The target is a PRC-barrel domain-containing protein from Streptomycetaceae, possibly a single domain of it.

Target sequence: MESSNWTYRQGTGYQSGMDLAGFEVEATDGRIGKVDKHDDETDARHILVDIGRWIFGRQALLPVGMILKVDPVDRVVYVDRSKDAIKNAPEYDRDRLDGTPDYYQQVSGYYFPGPL

The binder is a nanobody, numbered sequentially rather than by an antibody scheme.

Starting sequence: EVQLVESGGGVVQPGGSLRLSCAASGFTSPPIMWYWYRQAAGIERELIARIVTKRTTDYVDSVKGRFTISRDNSENTMYLQMNSLRAEDTGLYYCAALALGSATGGLKAYWGQGTLVTVSS

The site centers on a target helix bearing Pro101, Tyr104, Gln105 and Ser108, and the preceding loop with Leu97 and Asp98. The target's Trp6, Asp43 and Ala44 also meet the binder. Every structure and outcome here reflects a computed view of the interface, not a measurement. Each trial edits the baseline, the best design so far.

## Trial 1: position 108

The edit p.Lys108Ile replaces a CDR3 lysine that grazes target Gln105. It is predicted to disfavor binding, and the baseline stays. The variant has no reliable modelled placement, and so faint an original contact does not explain the loss.

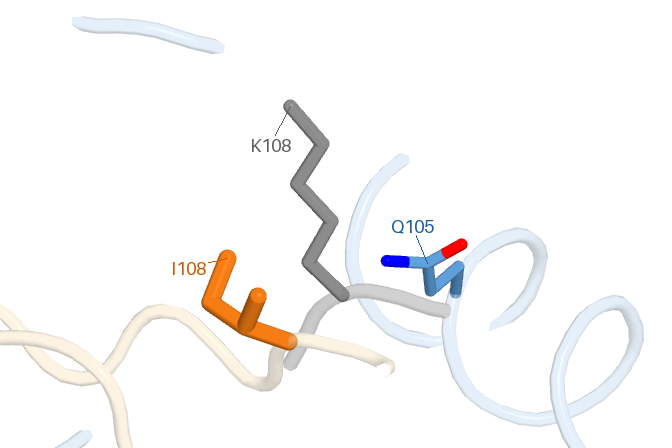
The p.Lys108Ile edit beside target Gln105, with the old side chain gray, the new one orange and the target blue. These views use one predicted model apiece and draw its polar contacts as dashes; some don't hold up in repeat predictions, and the text doesn't count them.

## Trial 2: positions 50 and 97

This trial pairs p.Arg50Tyr in CDR2 with p.Ala97Tyr in CDR3. Binder Arg50 forms a salt bridge with target Asp98 and hydrogen-bonds to the target's Leu97 backbone; the alanine only brushes target Pro101. Predicted affinity decreases sharply relative to the baseline, and both edits are dropped. No dependable pose emerges. Tyrosine cannot replace arginine's charge, but crowding at binder position 97 could also be responsible.

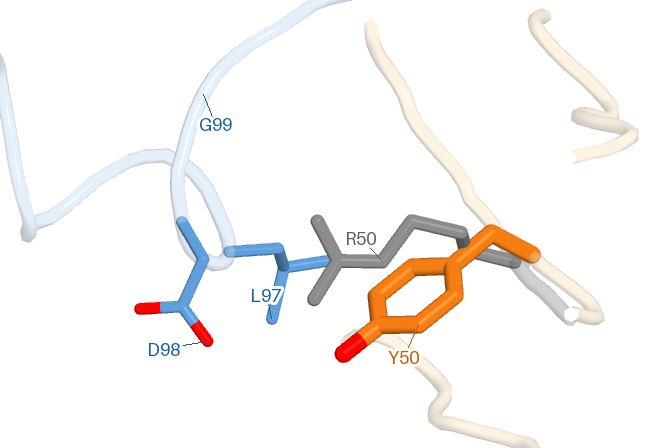
The p.Arg50Tyr edit, laid onto the earlier pose, with target Leu97, Asp98 and Gly99.

## Trial 3: position 54

In CDR2, p.Lys54Asp reverses the charge of a residue that just reaches target Glu41. Computed affinity holds about steady, so the baseline stays. The aspartate makes no persistent contact, suggesting that this position is too peripheral for charge to matter much.

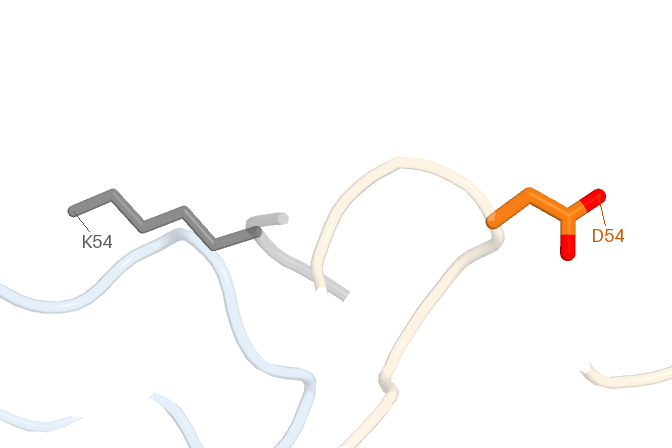
The p.Lys54Asp edit, with the old binder laid onto the new pose and no target residue near enough to draw.

## Trial 4: position 107

The edit p.Leu107Trp enlarges a CDR3 residue that rests against target Trp6 and Tyr104 and hydrogen-bonds through its backbone to target Ser108. Next to the baseline, the variant is predicted to bind far worse, and leucine stays. The complex cannot be placed confidently; the indole may be too large for the space beside the two aromatic rings.

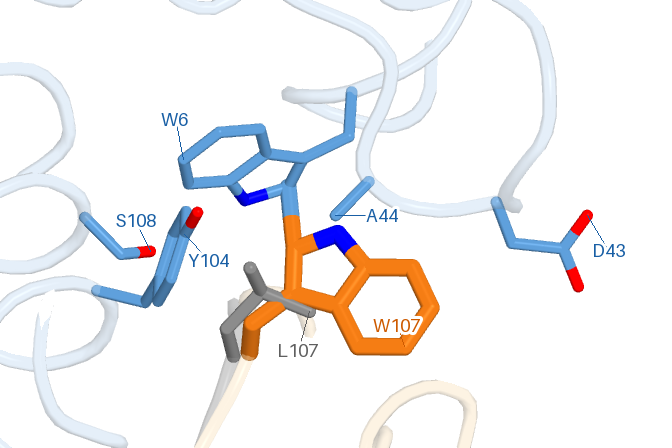
The p.Leu107Trp edit among target Trp6, Asp43, Ala44, Tyr104 and Ser108.

## Trial 5: position 58

In CDR2, p.Asp58Lys replaces an aspartate that skims target Leu97. Modelled binding is stronger than the baseline's, and the edit is carried forward.

The lysine lies against target Leu97 and Asp98 and forms a salt bridge with the latter, plausibly turning repulsion into attraction. Binder Tyr35 gains contact with target Thr100 and a hydrogen bond to the target's Gly99 backbone. Binder Arg50 adds one to the target's Asp98 backbone, while binder Trp111 releases target Asp102.

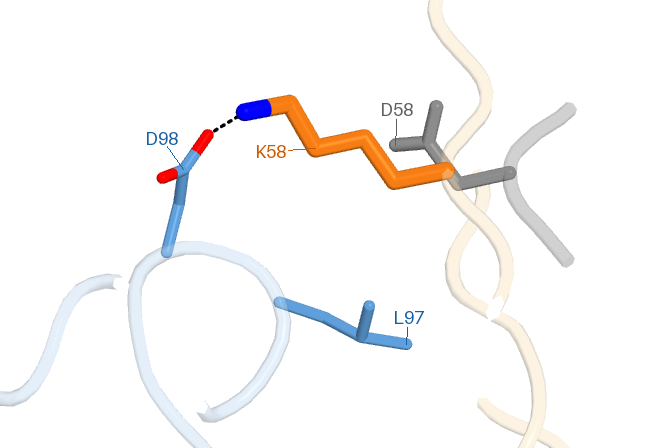
The p.Asp58Lys edit with target Leu97 and Asp98.

## Trial 6: positions 59 and 101

Here p.Tyr59Phe removes a hydroxyl from a CDR2 residue lightly touching target Leu97, and p.Gly101Asp replaces a CDR3 glycine with no stable target contact. Given both, the binder is expected to bind better, and they join the baseline. Their contacts are unchanged and do not explain the gain, which cannot be assigned to either edit alone.

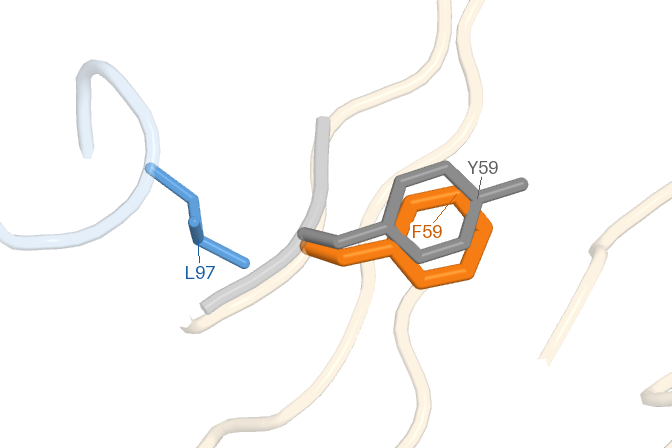
The p.Tyr59Phe edit beside target Leu97.

## Trial 7: position 98

The edit p.Leu98Phe alters a CDR3 leucine seated against target Tyr104. It strongly disfavors predicted binding and is dropped. No trustworthy pose results. Both residues are hydrophobic, so the ring's bulk or shape is the likely problem.

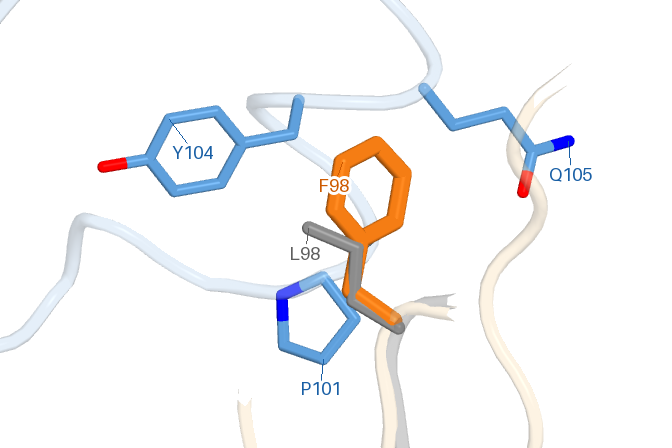
The p.Leu98Phe edit with target Pro101, Tyr104 and Gln105.

## Trial 8: positions 108 and 109

CDR3 receives p.Lys108Glu and p.Ala109Met. The lysine grazes target Gln105; the alanine sits on target Pro101 and hydrogen-bonds through its backbone to the same glutamine. Computed affinity falls far below the baseline's, and neither edit is kept. The pose is uncertain. Methionine may crowd the helix, though the charge reversal could also contribute.

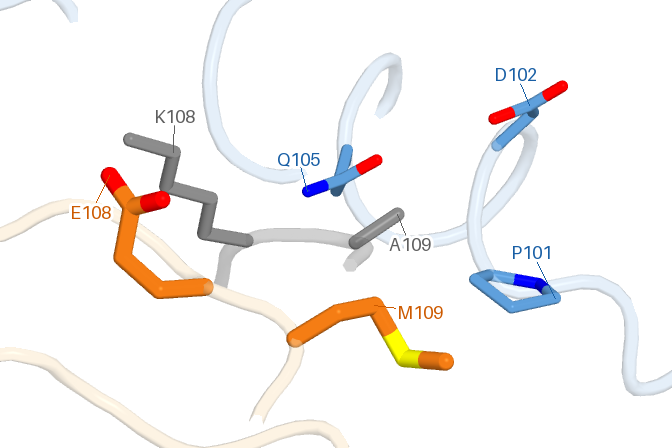
The p.Ala109Met and p.Lys108Glu edits with target Pro101, Asp102 and Gln105.

## Trial 9: position 35

In CDR1, p.Tyr35Leu replaces a tyrosine that lies against target Thr100 and Pro101 and hydrogen-bonds to the target's Gly99 backbone. Predicted affinity declines steeply, so tyrosine stays. The variant finds no convincing placement, perhaps because leucine offers neither a flat ring nor a side-chain hydrogen bond.

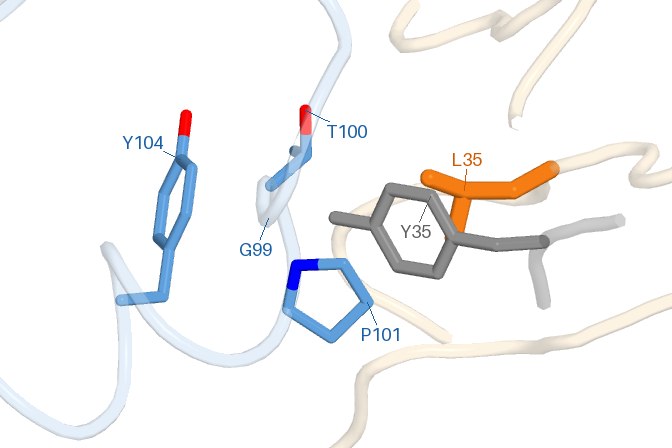
The p.Tyr35Leu edit with target Gly99, Thr100, Pro101 and Tyr104.

## Trial 10: position 35

The edit p.Tyr35His puts a smaller ring where tyrosine meets target Gly99, Thr100 and Pro101. Next to the baseline, the variant is modelled to bind worse and is set aside. Histidine keeps those contacts, including the hydrogen bond, while target Pro101 loses binder Tyr37 and gains binder Leu98. A polar ring seems to substitute better than leucine, though its shorter reach may shift the fit.

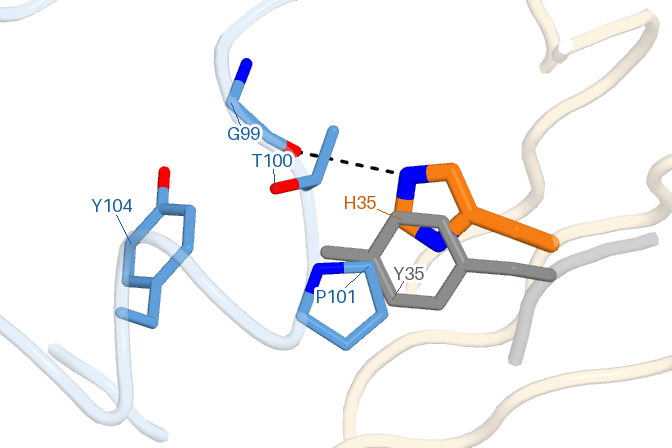
The p.Tyr35His edit with target Gly99, Thr100, Pro101 and Tyr104.

## Trial 11: position 106

In CDR3, p.Gly106Tyr adds a side chain where glycine scarcely meets target Ser108. Predicted binding is roughly on par with the baseline, which stays.

Tyrosine hydrogen-bonds to the backbone of target Phe112, Pro113 and Gly114, and leans on the first and last. Binder Gly105 gains a backbone hydrogen bond to target Trp6, and binder Leu98 and Leu107 reach target Pro101 and Ala44, respectively. The cost of ordering the target's tail may offset these additions.

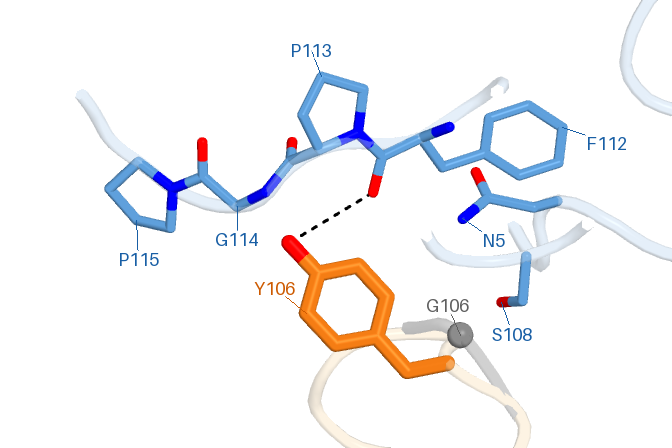
The p.Gly106Tyr edit with target residues including Ser108, Phe112, Pro113 and Gly114.

## Trial 12: position 35

The edit p.Tyr35Arg replaces the ring facing target Gly99, Thr100 and Pro101 with a flexible, charged chain. With it, the binder is expected to bind far worse, so the baseline stands. No reliable pose forms. Arginine can donate hydrogen bonds, which suggests that this position also needs an aromatic shape or tolerates charge poorly.

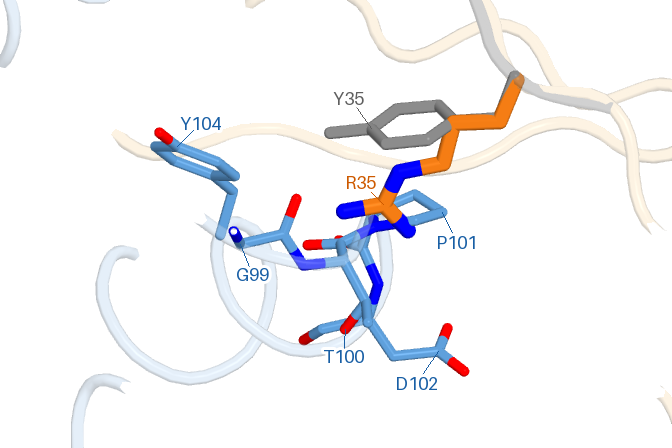
The p.Tyr35Arg edit, laid onto the earlier pose, with target Gly99 through Asp102 and Tyr104.

## Trial 13: position 106

The edit p.Gly106Arg replaces the CDR3 glycine that brushes target Ser108. It favors predicted binding and enters the baseline.

Arginine hydrogen-bonds to the backbone of target Phe112 and Pro113 and rests on that proline. As with tyrosine, binder Leu98 reaches target Pro101 and the binder's Gly105 backbone bonds to target Trp6, so those contacts alone do not explain the gain. The charged guanidinium may suit the tail's backbone carbonyls better than a phenol does.

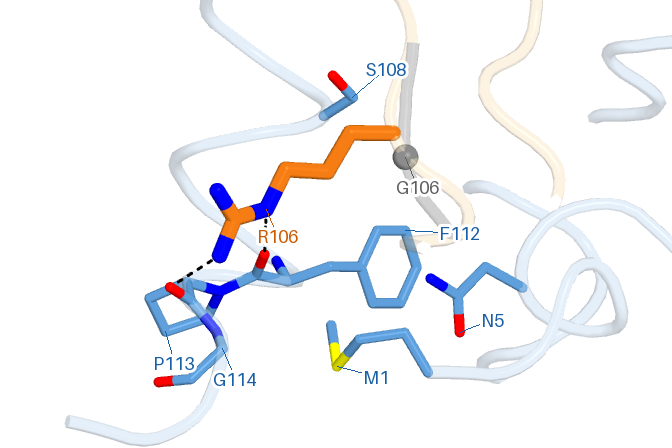
The p.Gly106Arg edit with target residues including Ser108, Phe112, Pro113 and Gly114.

## Trial 14: position 32

In CDR1, p.Ile32Asn puts a polar group where isoleucine presses on target Asp43 and Ala44. Computed affinity decreases relative to the baseline, and isoleucine stays.

Asparagine contacts target Thr42 and hydrogen-bonds to the target's Asp43 backbone. Binder Met33, Leu100 and Leu107 gain contacts, but binder Arg50 loses its salt bridge to target Asp98, binder Tyr37 leaves target Pro101, and binder Gly105 loses its bond to target Asn5. The local change appears to unsettle the wider interface.

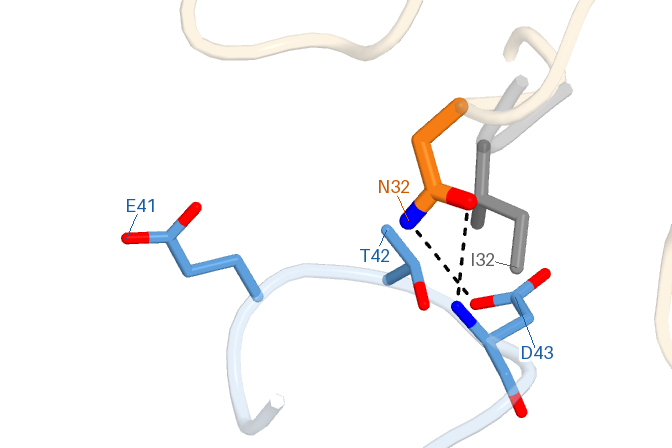
The p.Ile32Asn edit with target Glu41, Thr42 and Asp43, the old binder laid onto the new pose.

## Trial 15: position 108

The edit p.Lys108Ile is tried on the current baseline, where lysine still grazes target Gln105. Predicted affinity improves, and the edit is kept. Isoleucine touches that glutamine just as lightly, and binder Leu98 loses target Pro101, so the contacts offer no explanation. The opposite result in trial 1 suggests that the effect depends on the edits adopted since.

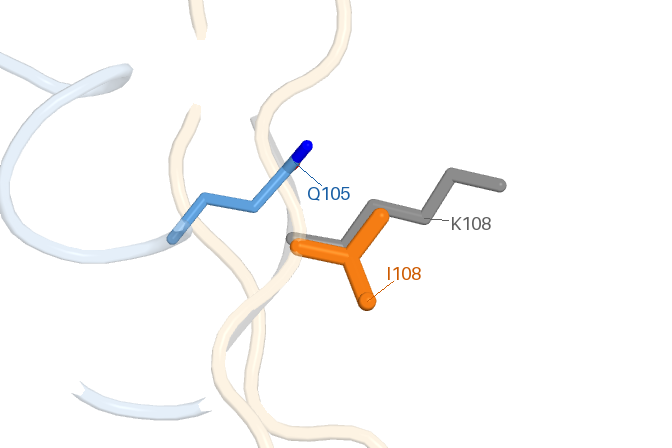
The p.Lys108Ile edit beside target Gln105.

## Trial 16: position 102

In CDR3, p.Ser102Gly trims a residue in marginal contact with target Glu2. The variant is predicted to bind about as well as the baseline and is not adopted. Glycine has no lasting target contact, and binder Thr56 loses its hydrogen bond to target Glu41. Both interactions probably contribute little.

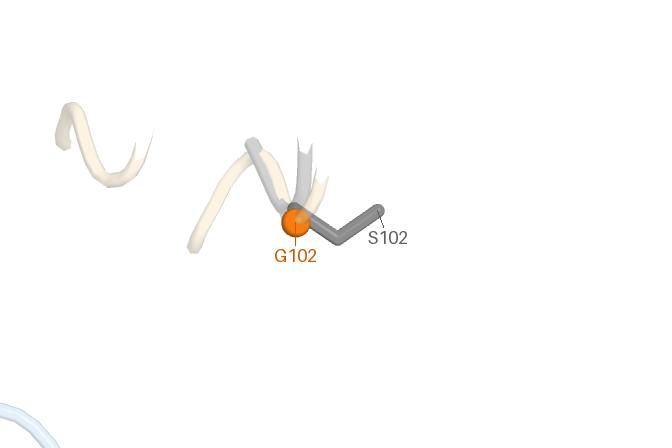
The p.Ser102Gly edit, with no target residue near enough to draw.

## Trial 17: position 32

The edit p.Ile32Phe places a ring where the CDR1 isoleucine meets target Asp43 and Ala44. Modelled binding is weaker than the baseline's, and the edit is dropped. Phenylalanine keeps the same partners, so the contacts leave the loss unexplained. Together with the asparagine result, it suggests a preference for a compact aliphatic side chain.

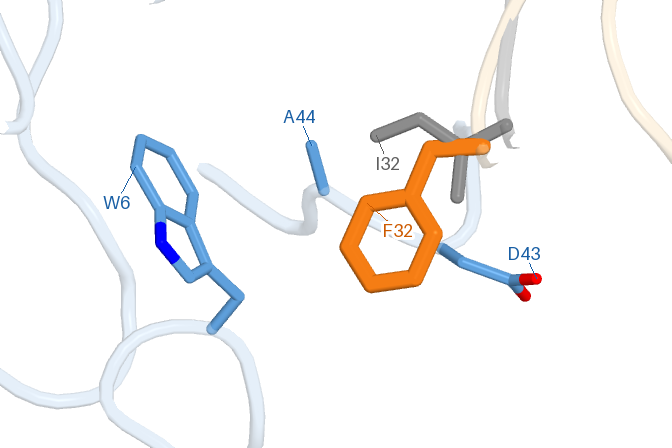
The p.Ile32Phe edit with target Trp6, Asp43 and Ala44.

## The resulting design

The best design, from trial 15, carries p.Asp58Lys, p.Tyr59Phe, p.Gly101Asp, p.Gly106Arg and p.Lys108Ile. It is predicted to bind far better than the start, with moderate confidence in the interface.

Final sequence: EVQLVESGGGVVQPGGSLRLSCAASGFTSPPIMWYWYRQAAGIERELIARIVTKRTTKFVDSVKGRFTISRDNSENTMYLQMNSLRAEDTGLYYCAALALDSATGRLIAYWGQGTLVTVSS

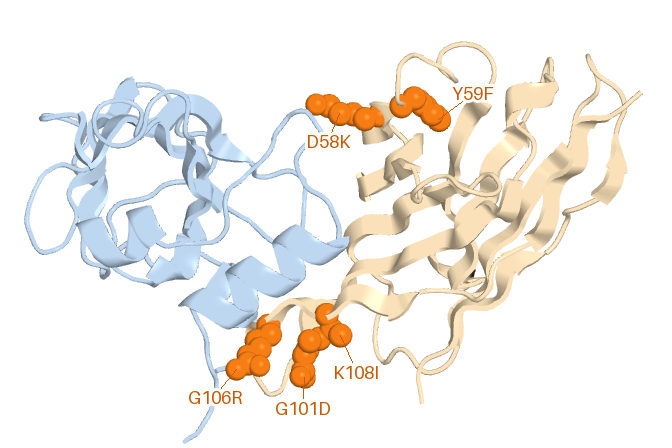
The final complex, with the target pale blue, the binder pale orange and side chains that differ from the start as orange spheres.

The predictions favor a close, largely hydrophobic fit on the target helix. Binder Tyr35, Tyr37, Ala109 and Trp111 surround target Pro101, while binder Met33, Leu98 and Leu107 meet target Tyr104. Binder position 35 does best with tyrosine's ring and hydrogen bond, and position 32 with isoleucine.

They also favor positive side chains at specific places: binder Arg50 and Lys58 beside target Asp98, and binder Arg106 along the backbone of target Phe112 and Pro113. On the binder, Phe59 and Asp101 are supported only as a pair, and Ile108 only in the later background.

The modelled changes to avoid in the binder are aromatic bulk at 98 or 107, leucine, arginine or histidine at 35, and asparagine or phenylalanine at 32. The pairs p.Arg50Tyr with p.Ala97Tyr and p.Lys108Glu with p.Ala109Met are also strongly disfavored.